Biochemist: An arginine on a loop of the target, ringed by three acidic binder side chains, stands out at this site. The target is a phosphoserine phosphatase from Actinomycetes, and the binder is a 65-residue miniprotein.

Target: MTERMFDAVIADLDDTLTIDNSAVELLAALGIPRQRLTDLIRESESGQISQAVADQRLLALLTSSGRVGRAATETVFSKIRLRPSVTPMIRKFQQAGLRVGLISASFNTYVEHMAARLGVADWYSNVQLGFDDADALTKVNFTIDAAKLKHRQLHQFCIRHRVHPSRVLVAGDNEYDLQMFACTGRGVLMACPHNTQLHPQAWQVINRIDELAALAAPPPSAK

Starting binder: FEGLTKEEREEGREEVYDTLEEIFDKLLALEKEAAESGSDRALKLVERMWDINDETILELINKLM

In silico complex, binder last:
């Protein structure tokens, strides 16, 4: 076997490569009920509030108990656990000549941290946290339609690296990943109890993240 | 691209990719400027430009196969 099917692998972070969820852990550390973020996201996605208002409200939500320091957020993100086998799996993809990218709807500083931890150069985020000269959180910007953003980021990755989308293996866990699944035709769903309705839209469904490595490999030789 | 040598087709693809990369960079810069302004009108305009661009880019990439 000498021909591989893929030139690149794109993976979501939270709940795909990780055991813990970055937004859940940050909100818990800040003493913010998860429901408040869920309600804001739903209001934003329904069109009830504008993009500028959504940005302002997310900042207000995150700082609702006072100043939020960069170091405090980094402490939370540093404790996010990877699923078993993820680090050696990523190394194996890179050694095989596959480009690896992370496309996540999460915070810029979190995705940057995890990209560095995994040795991945190409990463994309949604929620942009901005800190002032005293390292206090003072700005938040994000794209309300996370699914459309992820799809656009996939195209940006493909253009930057001269890779056709049909040669990209995509791993994800929720509906924000479906446009990437459709675009590539090679979406891999990391199964959980709450995403079974997405199975028909995935190329493959896996129960362990290390199964992704087998899907990325060339088919075995007929001999 | 039929009728061209392999080298000529690859050079043409590279020029298309270079142009697409430049367009993406300009849209990202406009998006950052709109976000810094706090203007919903500016943000909506940039998103519409992205929508138009995304349709065009997909078609061009598919033709480069």
């Amino acid at each position: 076997m000498t021909e591989r099917m893929f030139d690149a692998v794109i993976a979501d972070l939270d709940d795909t490569l990780t055991i813990d969820n970055s937004a859940v852990e940050l909100l818990a550390a800040l003493g913010i009920p998860r429901q408040r973020l869920t309600d804001l996201i739903r209001e934003s996605e329904s069109g009830q509030i504008s993009q500028a208002v959504a940005d302002q409200r997310l900042l207000a939500l995150l700082t609702s108990s006072g100043r939020v320091g960069r170091a405090a957020t980094e402490t939370v993100f540093s404790k996010i656990r990877l699923r078993p086998s993820v680090t050696p799996m990523i190394r194996k993809f890179q050694q095989a000549g596959l480009r690896v990218g992370l496309i996540s709807a999460s915070f810029n500083t979190y995705v940057e941290h995890m990209a560095a931890r995994l040795g991945v150069a190409d990463w994309y985020s949604n929620v942009q946290l901005g800190f002032d000269d005293a390292d206090a959180l003072t700005k938040v910007n994000f794209t309300i339609d996370a699914a459309k953003l992820k799809h656009r980021q996939l195209h940006q990755f493909c253009i930057r690296h001269r890779v056709h989308p049909s040669r990209v293996l995509v791993a994800g866990d929720n509906e924000y990943d479906l446009q990437m699944f459709a675009c590539t035709g090679r979406g891999v769903l990391m199964a959980c109890p709450h995403n079974t309705q997405l199975h028909p839209q995935a190329w493959q469904v896996i129960n362990r993240i290390d199964e992704l490595a087998a899907l990325a490999a060339p088919p075995p030789s007929a001999k | 691209f039929e009728g061209l040598t392999k080298e000529e087709r690859e050079e043409g693809r590279e020029e298309v990719y270079d142009t697409l990369e430049e367009i993406f960079d300009k849209l990202l810069a406009l998006e950052k400027e709109a976000a810094e302004s706090g203007s919903d009108r500016a943000l909506k305009l940039v998103e519409r430009m992205w929508d138009i661009n995304d349709e065009t880019i997909l078609e061009l990439i598919n033709k480069l196969m």

How do they fit together?

Structural biologist: Every structure and outcome here, however plausible, is computed rather than measured. That arginine is the target's Arg162, paired with Glu14, Asp18 and Glu21 on the binder's first helix. Nearby, binder Tyr17, Leu20, Phe24 and Ile57 gather around target Ile159. The binder's second helix stretches from target Ser50, past Lys148 and Arg152, to His164.

Biochemist: What does the first step, A35R, do?

Structural biologist: It is predicted to be advantageous and becomes the current lead. Ala35, on the first helix, only grazes target Asn141. Arginine rests against that residue, forms a salt bridge with target Asp55, and hydrogen-bonds to Thr143 and the Phe142 backbone. A long, positive side chain seems to suit this polar patch.

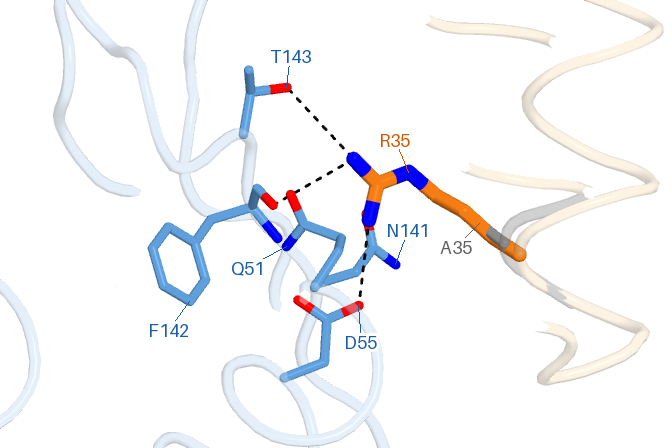
A35R, with the old side chain gray, the new one orange, and target Gln51, Asp55, Asn141, Phe142 and Thr143 blue. Dashes in these pictures mark polar contacts in a single prediction; only those that persist from model to model count as bonds in the text.

Biochemist: And I57F, on the second helix?

Structural biologist: It is level by the score, so isoleucine stays. Ile57 lies against target His155 and Ile159, and the larger ring also reaches Cys158 and Pro165. Binder Asp54 meanwhile trades its salt bridge with target Arg152 for a hydrogen bond to His155. The wider coverage brings no net gain.

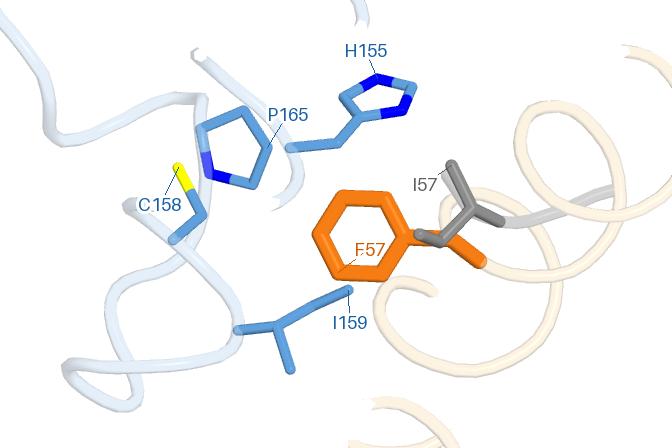
I57F beside target His155, Cys158, Ile159 and Pro165.

Biochemist: How does D40L fare?

Structural biologist: This swap is predicted to be damaging and is dropped. Asp40, early in the second helix, hydrogen-bonds to target Ser50 and the Ala52 backbone. Leucine's side chain cannot make such bonds and finds no lasting contact, which probably explains the loss.

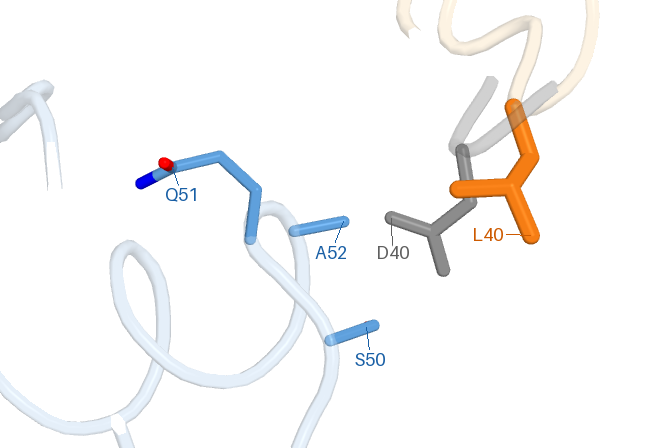
D40L with target Ser50, Gln51 and Ala52.

Biochemist: What about D54F?

Structural biologist: It is predicted to be tolerated, leaving the current lead unchanged. Midway along the second helix, a salt bridge to target Arg152 gives way to ring packing against His155 and Ile159. Binder Ile57 loses its hold on those same two residues, so one contact may simply replace another.

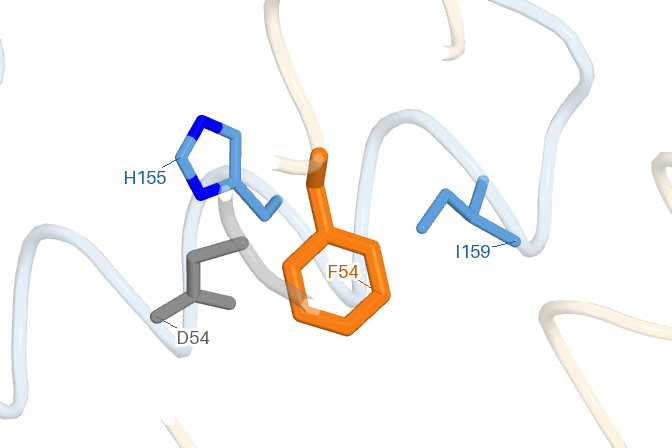
D54F near target His155 and Ile159, with the old binder laid onto the new pose.

Biochemist: Does E14Q change anything?

Structural biologist: The score is about the same, and Glu14 stays. Neutral glutamine gives up the salt bridge to target Arg162, while binder Tyr17 gains a backbone hydrogen bond to it. The two remaining acids plausibly suffice.

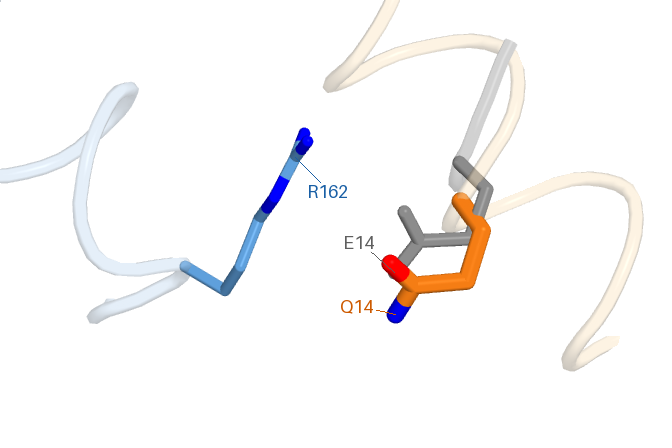
E14Q next to target Arg162.

Biochemist: What happens with R35K?

Structural biologist: Lysine is predicted to be tolerated, but is not adopted. It still leans on target Asn141, without arginine's salt bridge to Asp55 or hydrogen bonds to Phe142 and Thr143. Length and positive charge may therefore matter more than those particular bonds.

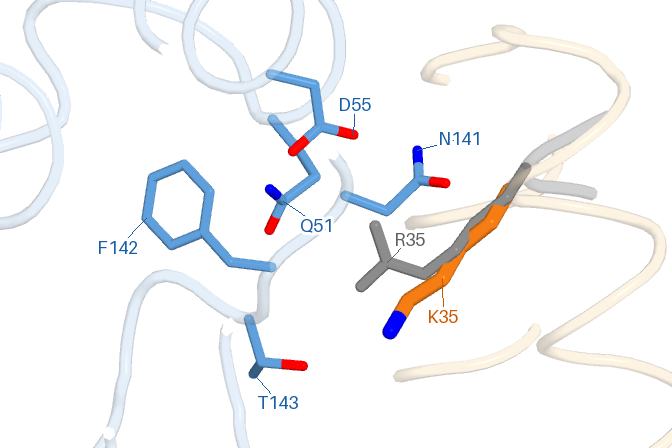
R35K among target Gln51, Asp55, Asn141, Phe142 and Thr143.

Biochemist: And I57H?

Structural biologist: It roughly ties with the current lead, which stands. Histidine keeps isoleucine's packing against target His155 and Ile159 and adds a hydrogen bond to His155. Binder Ile61 slips off target His164, perhaps offsetting that addition.

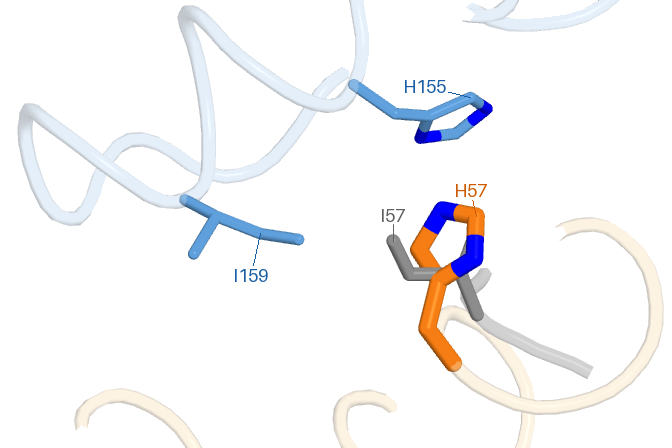
I57H alongside target His155 and Ile159.

Biochemist: How does L20A compare?

Structural biologist: It is superior by the score and joins A35R in the current lead. Alanine, on the first helix, touches target Ile159 as leucine does. Binder Tyr17 gains a backbone hydrogen bond to target Arg162, and binder Asp54 settles against target His155, although binder Phe24 leaves target Arg152 and binder Asp40 changes hydrogen-bond partners. The smaller side chain may let the helices seat more comfortably.

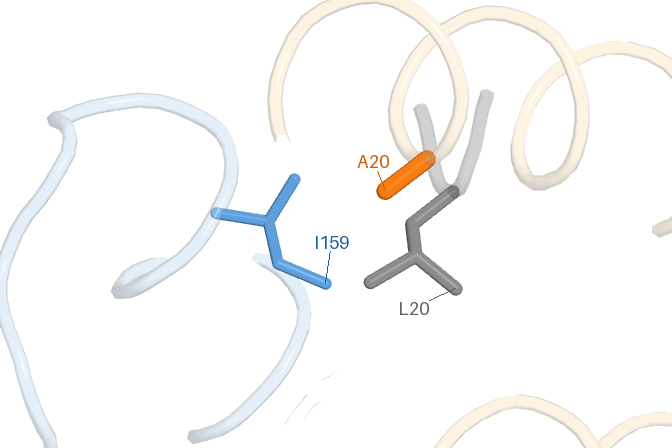
L20A facing target Ile159.

Biochemist: What comes of D18I?

Structural biologist: It is predicted to be tolerated, with no gain to carry forward. Asp18's salt bridge to target Arg162 disappears, and isoleucine hardly reaches that residue. As at binder position 14, one acid of the trio appears dispensable.

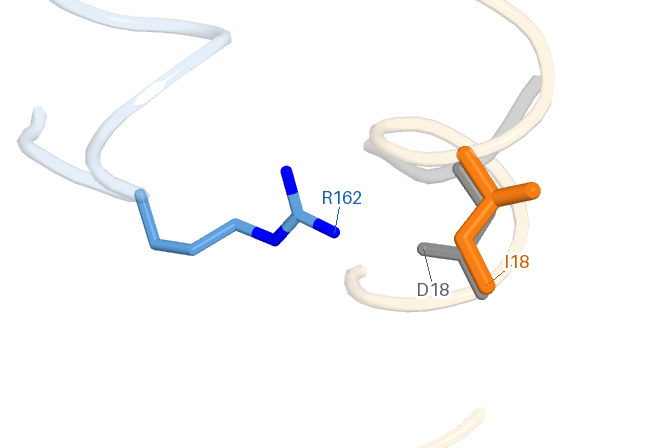
D18I beside target Arg162.

Biochemist: What about G38I?

Structural biologist: This step is predicted to be severely damaging, so glycine stays. Both residues merely brush target Ala52, which explains little, though distant binder Leu58 loses target His164 and Pro165. Gly38 sits in the loop between the binder's helices, and may allow a backbone turn that isoleucine resists.

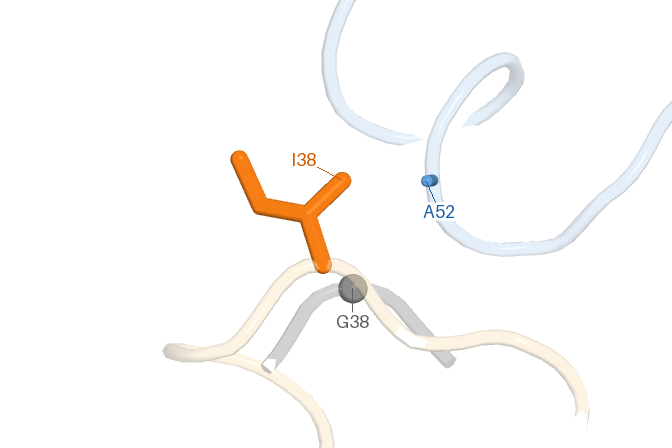
G38I near target Ala52.

Biochemist: And N62Q?

Structural biologist: It is inferior by the score and is set aside. Asn62, late in the second helix, hydrogen-bonds to target His164, whereas glutamine, one carbon longer, scarcely meets it. Binder Leu58 also loses that histidine, and new polar contacts from binder Asp40 and Glu47 do not compensate. The bond seems to need a precise reach.

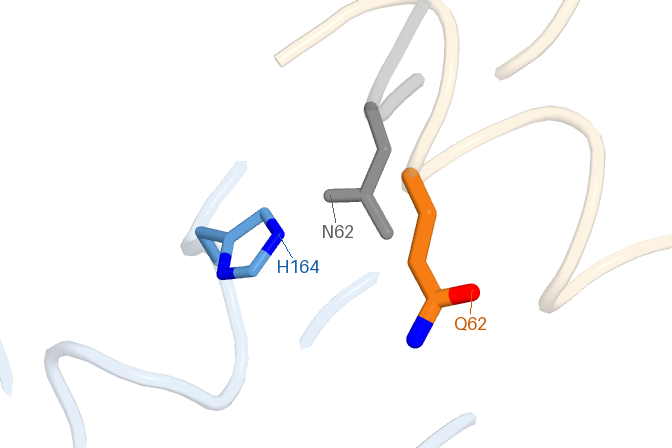
N62Q with target His164.

Biochemist: How does W50E turn out?

Structural biologist: It is predicted to be tolerated, and the current lead holds. Trp50, on the second helix, lies across target Arg152 and Gln156. Glutamate keeps only Arg152 but forms a salt bridge with it, as binder Asp51 now does too. Binder Glu14 and Arg35 lose their own bridges, so the changes may cancel.

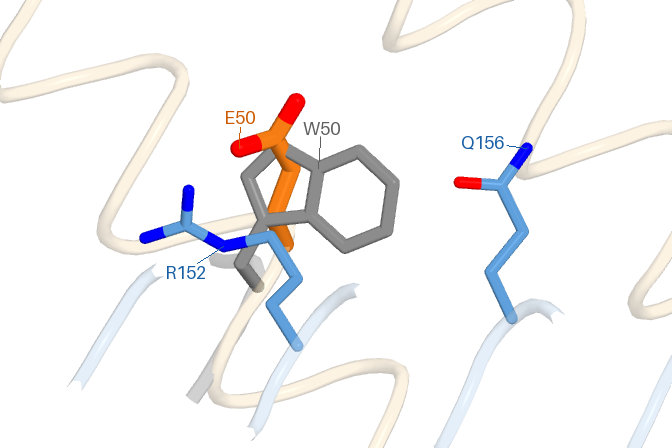
W50E by target Arg152 and Gln156.

Biochemist: What does N62E do?

Structural biologist: It is predicted to be damaging, and Asn62 remains. Glutamate loses the hydrogen bond to target His164, and binder Leu58 again parts from that residue. A new salt bridge from binder Glu21 to target Arg160 is no rescue. Since both amide and acid fall short, extra length is a likelier cause than charge.

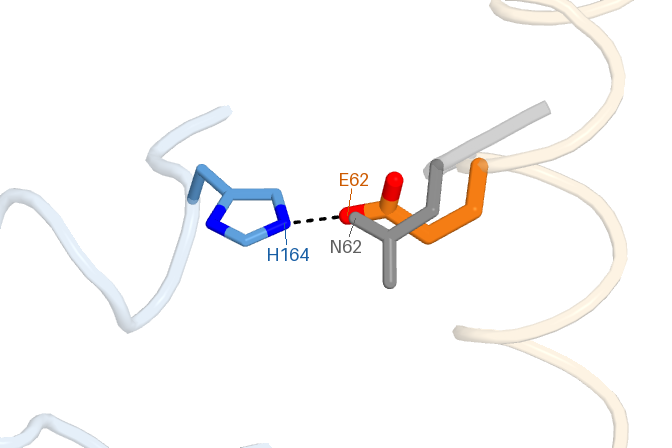
N62E next to target His164.

Biochemist: And R35L?

Structural biologist: It is far inferior by the score and is discarded. Leucine cannot reproduce arginine's polar bonds to target Asp55, Phe142 and Thr143. The binder is no longer placed reliably, so there are no new contacts to read. Given the result with lysine, I infer that this patch prefers positive charge to hydrophobic bulk.

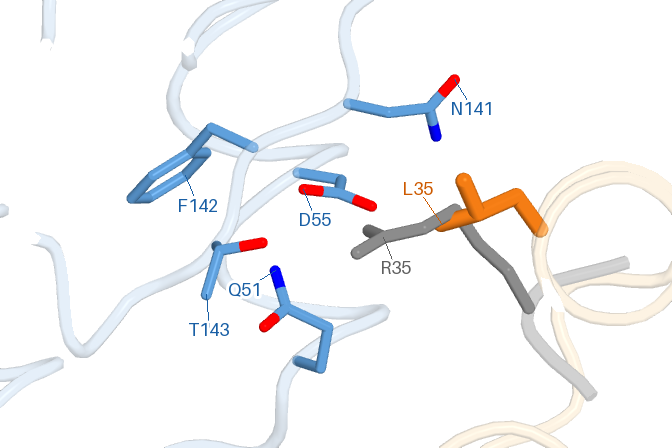
R35L with target Gln51, Asp55, Asn141, Phe142 and Thr143.

Biochemist: How does I57R fare?

Structural biologist: It is predicted to be advantageous and enters the current lead. Arginine preserves isoleucine's contact with target Ile159 and hydrogen-bonds to His155. Binder Glu21, Arg35 and Glu47 also gain packing against target Ile159, Gln51 and Lys148, respectively. Histidine bonds to the same partner without benefit, so arginine's reach or these wider adjustments may make the difference.

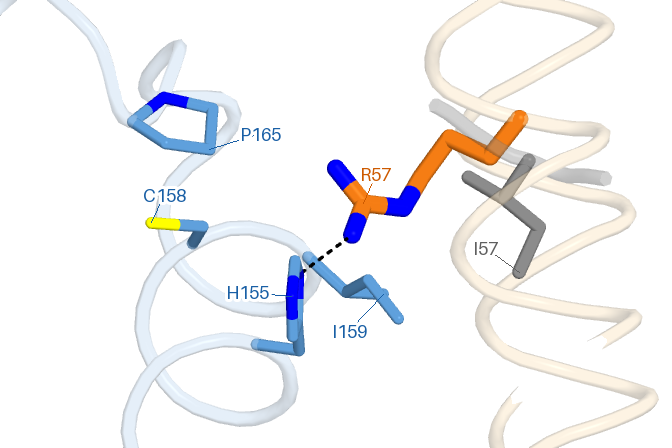
I57R amid target His155, Cys158, Ile159 and Pro165.

Biochemist: What about W50Q?

Structural biologist: It is about even by the score, so tryptophan stays. Glutamine likewise rests on target Arg152, which gains a salt bridge with binder Asp51 and loses one with binder Glu31. The aromatic ring appears unnecessary here.

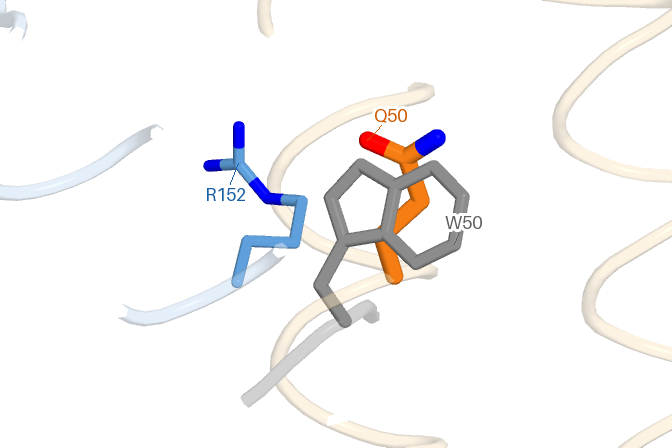
W50Q alongside target Arg152.

Biochemist: What happens with G38F?

Structural biologist: It is predicted to be severely damaging and is not kept. Glycine only skims target Ala52, yet phenylalanine leaves the binder without a trustworthy placement. As with isoleucine, the loop may lack the room or backbone freedom for a bulky residue.

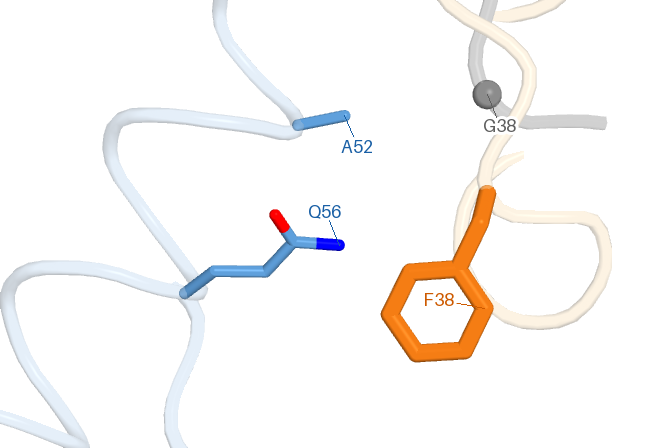
G38F near target Ala52 and Gln56.

Biochemist: Which design ranks highest overall?

Structural biologist: The one carrying A35R+L20A+I57R, which is far superior to the start by the score and has a confidently predicted interface.

Its sequence: FEGLTKEEREEGREEVYDTAEEIFDKLLALEKEARESGSDRALKLVERMWDINDETRLELINKLM

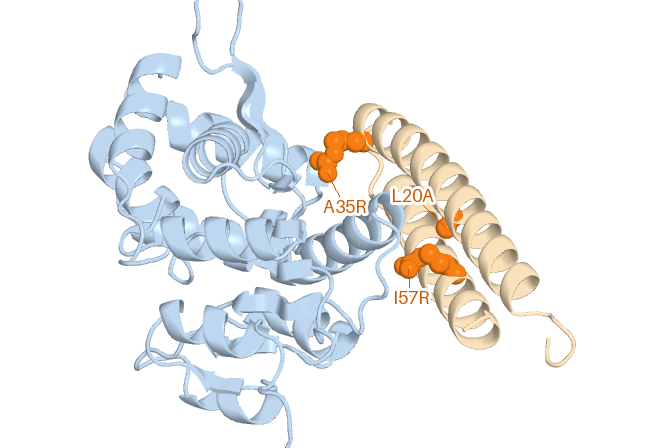
The whole final complex, with the target pale blue, the binder pale orange and the side chains that differ from the start as orange spheres.

Biochemist: So what does this target want from a binder?

Structural biologist: The predictions favor a long, positive side chain at binder position 35, facing target Asp55 and Asn141. Around target Ile159 and His155, they favor a small alanine at binder position 20 and arginine at 57. Binder Tyr17 and Phe24 also cover that patch, though no swap tests them. Short polar residues are preferred at the ends of the second helix: Asp40 by target Ser50 and Gln51, and Asn62 by target His164.

There is latitude at binder positions 50 and 54, and either Glu14 or Asp18 can individually give up its pairing with target Arg162. The predictions argue against leucine at binder position 35 or 40, a longer side chain at 62, and bulk in place of the loop's Gly38.